Designing an antibody Fv against LexA

The target is the LexA repressor from Longispora.

Target sequence: MIELLTDTRREVLATIAGYTRSHGYPPSLREVAASTGLSTTTTDYHLRRLANGGYVRRDYGRSRSLVLTDLGSAVAL

Starting Fv, numbered sequentially along each chain: VH: EVQLQESGPSLVKPSQTLSLTCSVTGDSSSSFRWSWIRKFPGNKLEYMGYILNTGLTNYHPSLKSRISITRDTSKNQYYLQLNSVTTEDTATYYCASNTGDVWGAGTTVTVSS VL: DIVLTQSPATLSVTPGDSVSLSCRASQSVIDGLHWYQQKSHESPRLLIKYISTLESGIPSRFSGSGSGTDFTLSINSVETEDFGMYFCQQDFDGLPTFGGGTKLEIK

Structure prediction before any mutation:
Amino acid sequence: MIELLTDTRREVLATIAGYTRSHGYPPSLREVAASTGLSTTTTDYHLRRLANGGYVRRDYGRSRSLVLTDLGSAVAL
Amino acid sequence: EVQLQESGPSLVKPSQTLSLTCSVTGDSSSSFRWSWIRKFPGNKLEYMGYILNTGLTNYHPSLKSRISITRDTSKNQYYLQLNSVTTEDTATYYCASNTGDVWGAGTTVTVSS
Amino acid sequence: DIVLTQSPATLSVTPGDSVSLSCRASQSVIDGLHWYQQKSHESPRLLIKYISTLESGIPSRFSGSGSGTDFTLSINSVETEDFGMYFCQQDFDGLPTFGGGTKLEIK
């Protein structure tokens, strides 16, 4: 099931993709929040929605574990 | 701390393009969102759009066809361009940073023939 | 669009009164709700961010509360410098939006 993407969730995906491309590793939650102008609480909400929609995977027990799926990468372009 | 100041014309004719500049001075190292907001006669605020440090933009749906927000980091400025203005675009225009921590003083623009 | 509905539109009070201004969102905004004051001929001023966090330099008589869709700005013992417009703003999803405002005026 593909969940609808809001403008904010598109910004979050684009942020993860751009950061990962330029650094070679994914951003932290705090780095995503800072780059999008959102609180970490709101950013975490959007990341959960993206994970539920199959756009990202993450391991809550590991730092810098945000990985775009093939679907997430295709939408972030 | 960052300071913001709007500049541009105070009178624009209908169908022309409104162009405003926000000049950024002071310490902007904690600033990540650069917004344009306007206040209509009658004290109603409208969030027009923003540009992020990443270059991503987001615009009010009713303005998407005629608005552009851009940034020149080498000049510490960001810009509003609003095409095809009408008298309904008469407002006081503000630039603001982040969650509205800092606002410019505002510039009143009248659209009239 | 997330719609913010502020009530009342106008609130007439005497200095010394305590007041509450309401902001209701059309959907949950989690913690993405902010309050601004705008006095005549001035730029808006951020009072409270993230529901309840008071900005530096804002008097402690201002407070914010609420959750989800229902939010309140409270002013304990209104002073003469407090009269003006008050706006809520959401910054949760999509483009930020403002409420229609509440005018706080002297009775």

All structures and binding outcomes here are predicted by computation; none was measured in a laboratory.

The starting Fv is the first working design. Its light-chain D31, in CDR-L1, hydrogen-bonds to target S39 and T42 and rests against T41. What does D31→S do?

Prediction: The mutant underperforms badly in silico, with no reliable binding pose. Serine is shorter and uncharged, and probably cannot replace the carboxylate as an acceptor for those hydroxyls.

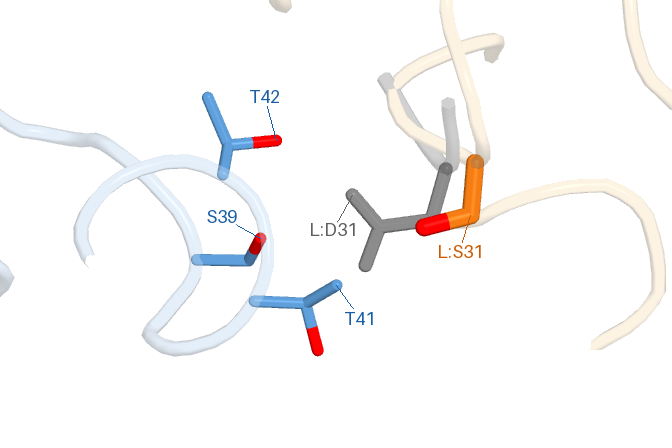
Light-chain D31→S overlaid on the earlier pose near target S39, T41 and T42, with the old side chain gray, the new orange and target residues blue. Here and below, any dashes link polar atoms that lie close in one sampled model; a bond that most other predictions lack is treated as absent in the text.

Heavy-chain D101 has no stable target contact, while light-chain I30 lies against target Y45. How does heavy-chain D101→A/light-chain I30→R fare?

Prediction: It falls far behind, and its placement is uncertain. Arginine may suit the tyrosine ring poorly, or D101 may support CDR-H3; the pair cannot separate these explanations.

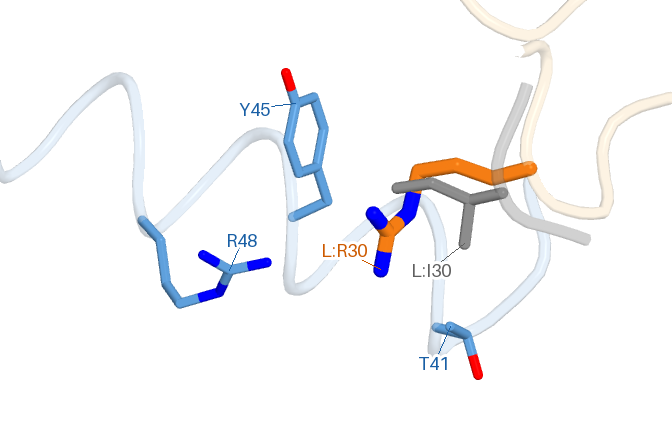
Light-chain I30→R beside target T41, Y45 and R48.

Heavy-chain R33 hydrogen-bonds to the target's T36 backbone, and heavy-chain Y50 to target E11. What follows from R33→T/Y50→A?

Prediction: The mutant underperforms by a wide margin and finds no convincing pose. Both replacements are probably too short to reach the old partners.

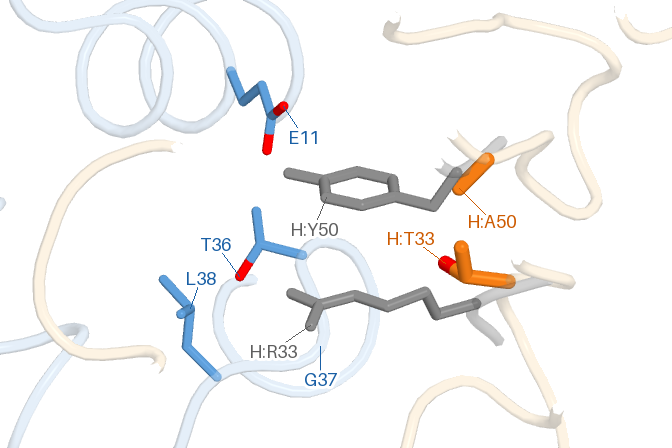
Heavy-chain R33→T/Y50→A overlaid on the earlier pose near target E11 and T36.

Heavy-chain L56 touches target E11 and A14. Light-chain F92, in CDR-L3, nestles against target T42, Y45 and H46, its backbone hydrogen-bonding to H46. What about heavy-chain L56→F/light-chain F92→H?

Prediction: This does far worse, with no dependable pose. Histidine may be too polar for that patch, or phenylalanine too bulky at heavy-chain 56.

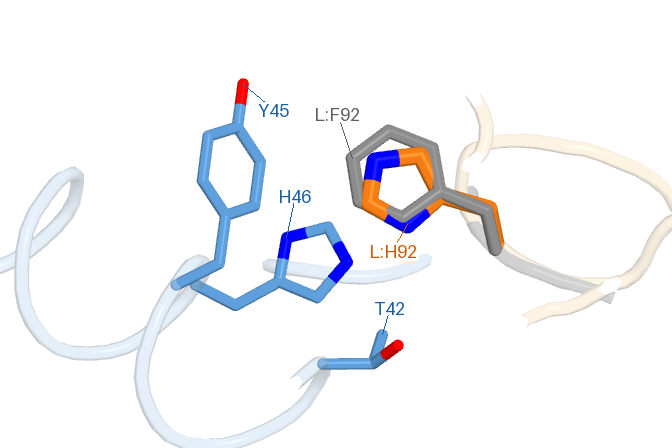
Light-chain F92→H beside target T42, Y45 and H46.

Heavy-chain F32 leans on target G37. What happens with heavy-chain F32→H/light-chain F92→L, which also changes the contact with target T42, Y45 and H46?

Prediction: The mutant underperforms and cannot be placed with confidence. Either substitution could be responsible, so the working design remains the starting Fv.

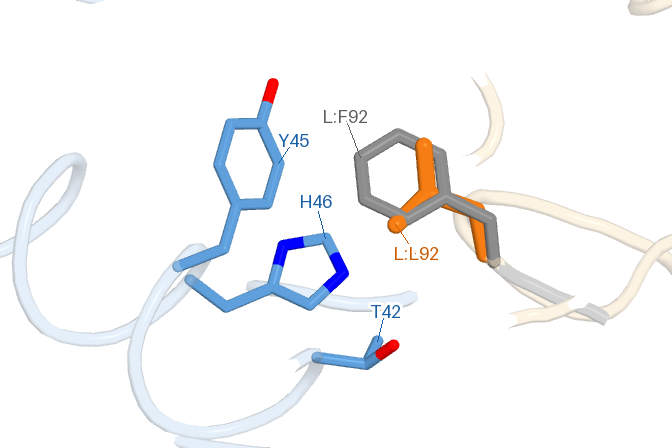
Light-chain F92→L beside target T42, Y45 and H46.

Light-chain Y50 touches target S39. Light-chain D93 hydrogen-bonds to target T6 and T8, touches H46 and forms a salt bridge with R9. How does Y50→D/D93→E compare?

Prediction: It outperforms in silico, and both substitutions enter the working design. Light-chain D50 only grazes S39. Light-chain E93 keeps the threonine hydrogen bonds and adds the T8 backbone, but loses R9 and H46. Heavy-chain F32 gains target S35, L52 gains E11, and L56 loses A14. Glutamate's reach may help, though neither substitution is isolated.

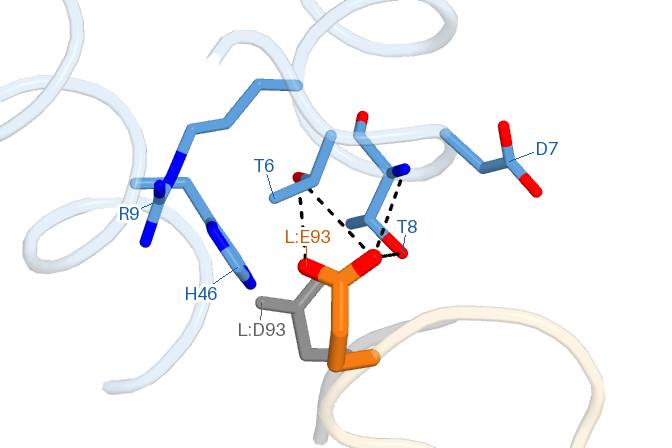
Light-chain D93→E beside target T6, T8, R9 and H46.

Heavy-chain L56 still touches target E11, and light-chain F92 still meets T42, Y45 and H46. What comes of heavy-chain L56→F/light-chain F92→W?

Prediction: Performance drops steeply, leaving no credible pose. Either larger ring could crowd the interface. L56→F has now appeared in two losing pairs, but never alone.

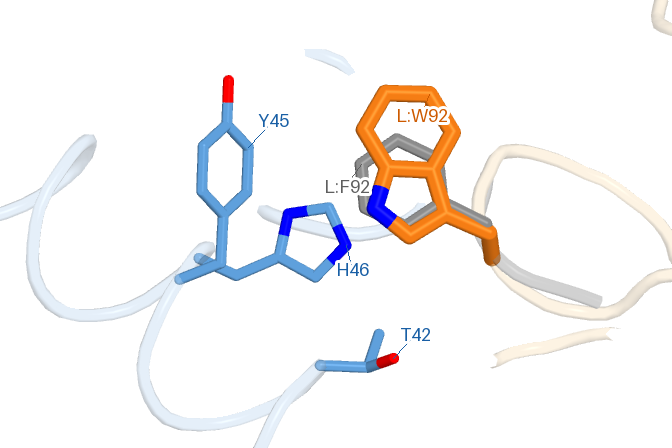
Light-chain F92→W beside target T42, Y45 and H46.

Light-chain G94 contributes only a backbone hydrogen bond to target T8. What is the effect of G94→F?

Prediction: The mutant outperforms the working design and replaces it. F94 keeps that bond and settles against target T8, E11 and L38, probably filling space that glycine left empty. Light-chain E93 forms a salt bridge with target R9, while heavy-chain F32 loses A34 and light-chain D31 loses T41.

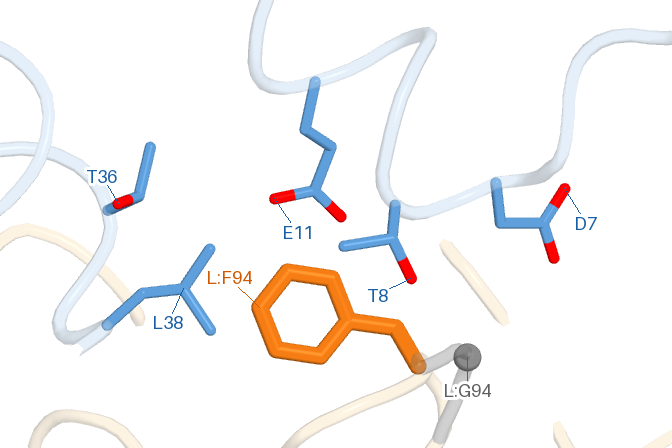
Light-chain G94→F beside target T8, E11 and L38.

Light-chain K49, in the framework, just brushes target G37, while light-chain F92 covers T42, Y45 and H46. How does K49→Y/F92→L perform?

Prediction: It underperforms severely, and the pose becomes unreliable. Tyrosine might crowd the target's loop, but the effect cannot be separated from that of the leucine.

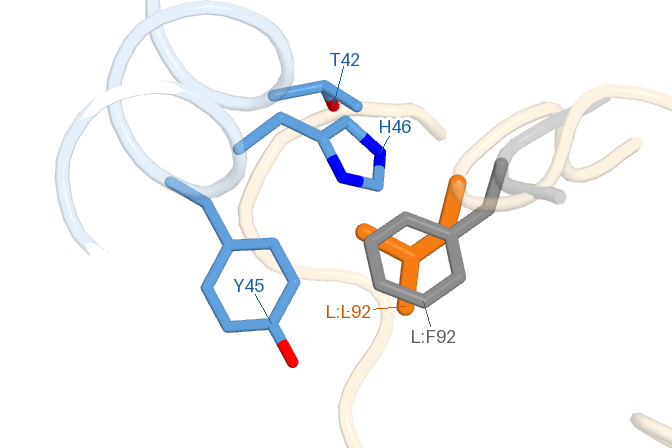
Light-chain F92→L beside target T42, Y45 and H46.

Light-chain G32 lies at the edge of contact with target T42, which light-chain F92 touches along with Y45 and H46. What does G32→A/F92→L give?

Prediction: This pair outperforms in silico and is carried forward. A32 still only skims T42. L92 keeps T42, Y45 and the backbone bond to H46, but no longer packs against the histidine. Heavy-chain F32 gains target T36 and G37, and light-chain D31 regains T41. Alanine may steady CDR-L1 or complement the smaller leucine. Since F92→L lost with other partners, its effect appears to depend on context, or those partners caused the losses.

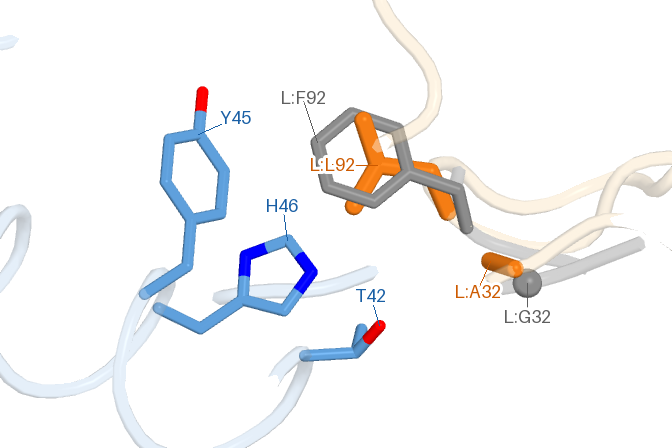
Light-chain G32→A/F92→L beside target T42, Y45 and H46.

Heavy-chain L56 now has no lasting target contact, and light-chain D91 only grazes target G37 and L38. What about heavy-chain L56→W/light-chain D91→N?

Prediction: The mutant underperforms. W56 reaches target R10, and N91 remains marginal. Heavy-chain F32 trades target T36 and G37 for A34, and light-chain F94 loses its packing against T8. A new peripheral contact apparently does not offset these shifts.

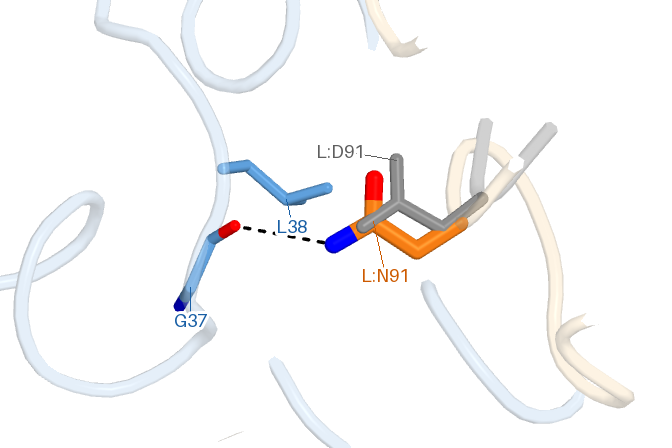
Light-chain D91→N beside target G37 and L38.

What does light-chain D91→N do alone, at that same faint contact with target G37 and L38?

Prediction: It also underperforms. N91 sits much as before and light-chain D50 gains target S39, but light-chain E93 loses a hydrogen bond to T8, and F94 stops packing against T8 and E11. The aspartate may help hold CDR-L3 in shape.

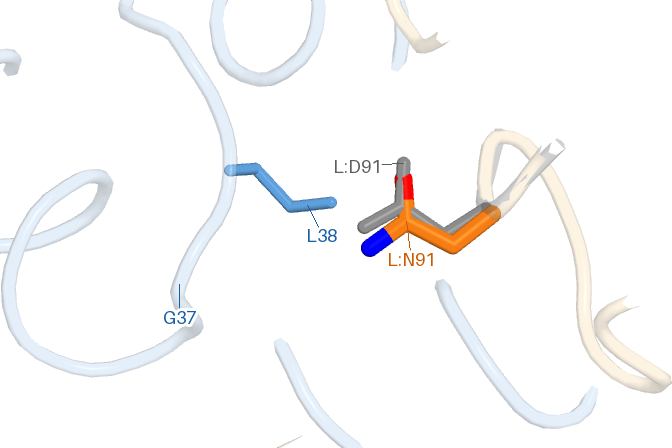
Light-chain D91→N beside target G37 and L38.

Heavy-chain R33 now forms a salt bridge with target E11 as well as its hydrogen bond to the T36 backbone. What happens with R33→I?

Prediction: The mutant trails far behind, without a trustworthy pose. Isoleucine can make neither interaction, suggesting that arginine's length and charge matter, consistent with the earlier loss involving threonine.

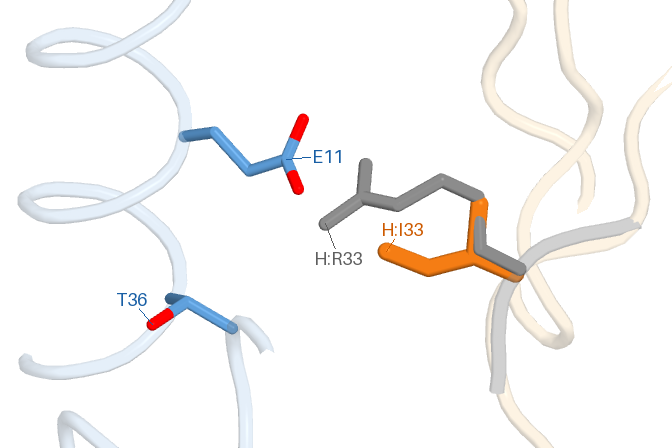
Heavy-chain R33→I overlaid on the earlier pose near target E11 and T36.

Light-chain D31 bonds to target S39 and T42, while light-chain F94 fits against T8, E11 and L38. How does D31→L/F94→K fare?

Prediction: It underperforms heavily, and no pose is well supported. Leucine's side chain cannot accept hydrogen bonds, and lysine brings charge where a ring fitted. Either or both could explain the loss.

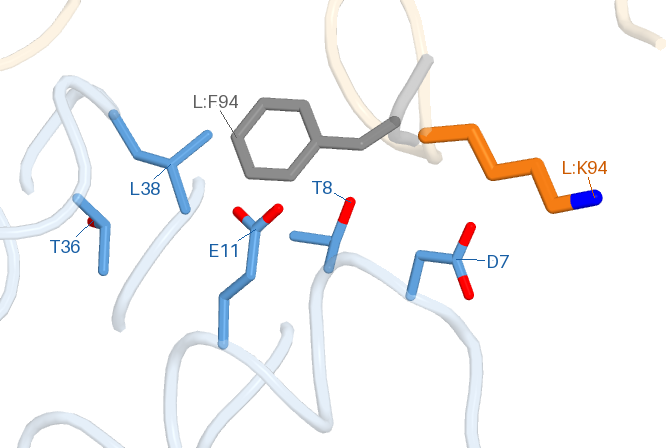
Light-chain F94→K beside target T8, E11 and L38.

Light-chain I30 still rests on target Y45. What does I30→V do?

Prediction: It performs about equally in silico, and the working design keeps isoleucine. V30 retains Y45, and light-chain L92 gains packing against target H46. The smaller branched side chain seems sufficient.

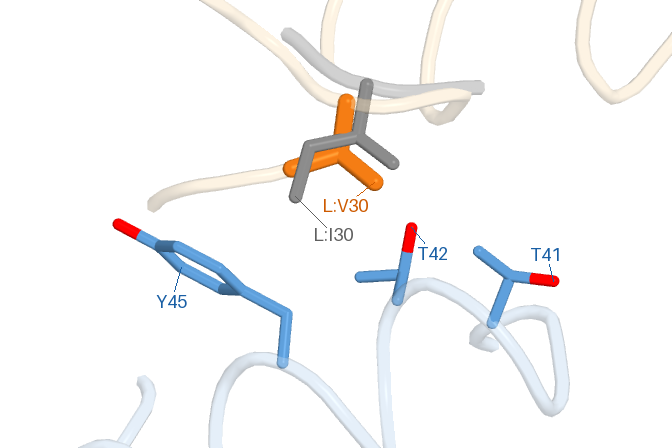
Light-chain I30→V beside target T41, T42 and Y45.

Heavy-chain F32 lies along target S35, T36 and G37, and light-chain I30 against Y45. What results from heavy-chain F32→R/light-chain I30→G?

Prediction: The mutant underperforms by a large margin. R32 instead touches target A34 and hydrogen-bonds to its backbone, while G30 makes no stable contact. Light-chain D31 loses its bonds to target S39 and T42, and F94 its packing against T8. Removing both hydrophobic contacts probably unsettles the wider interface.

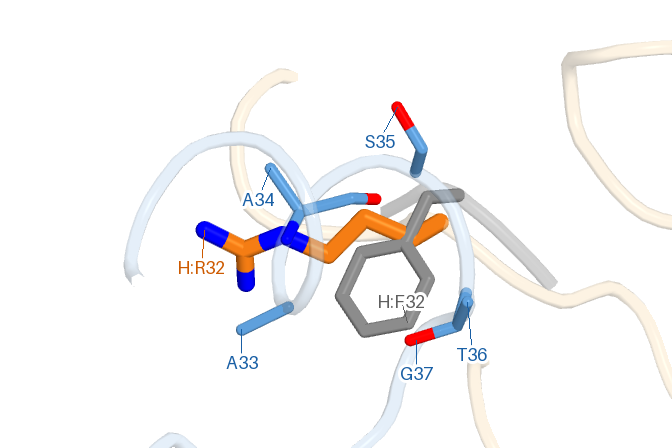
Heavy-chain F32→R near target A34, S35, T36 and G37, with the old binder overlaid on the new pose.

The best design overall carries light-chain G32→A/Y50→D/F92→L/D93→E/G94→F and an unchanged heavy chain. It far outperforms the starting Fv in silico, with a confidently predicted interface.

Final Fv: VH: EVQLQESGPSLVKPSQTLSLTCSVTGDSSSSFRWSWIRKFPGNKLEYMGYILNTGLTNYHPSLKSRISITRDTSKNQYYLQLNSVTTEDTATYYCASNTGDVWGAGTTVTVSS VL: DIVLTQSPATLSVTPGDSVSLSCRASQSVIDALHWYQQKSHESPRLLIKDISTLESGIPSRFSGSGSGTDFTLSINSVETEDFGMYFCQQDLEFLPTFGGGTKLEIK

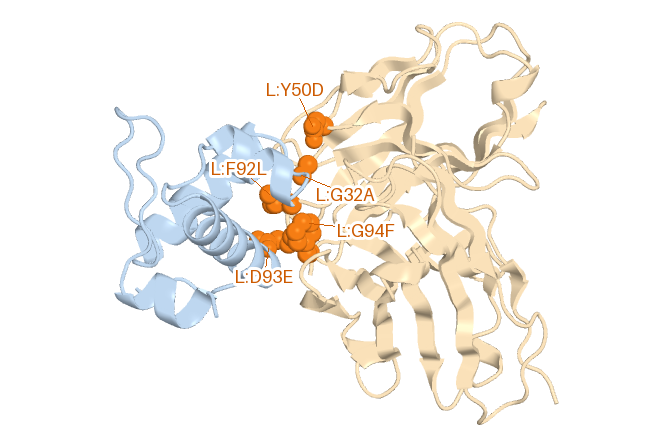
The final complex, with the target pale blue, the binder pale orange and side chains that differ from the start as orange spheres.

Against this target, the predictions favor acidic side chains facing its hydroxyls: light-chain D31 for target S39 and T42, and light-chain E93 for T6, T8 and nearby R9. They favor arginine at heavy-chain 33, reaching target E11 and the T36 backbone. Heavy-chain Y50 and L52 also meet E11, and heavy-chain N58 hydrogen-bonds to target D7, though none of these was tested alone.

The favored hydrophobic contacts are phenylalanine at light-chain 94 against target T8, E11 and L38; isoleucine or valine at light-chain 30 against Y45; and leucine at light-chain 92, accompanied by light-chain A32, against T42 and Y45. Heavy-chain F32 covers target S35 to G37.

The predictions argue against giving up light-chain D31 or heavy-chain R33, or neutralizing light-chain D91 despite its slight contact. Aromatics at heavy-chain 56, and polar or charged replacements for the hydrophobic contacts, also look unfavorable, although that evidence comes only from paired substitutions.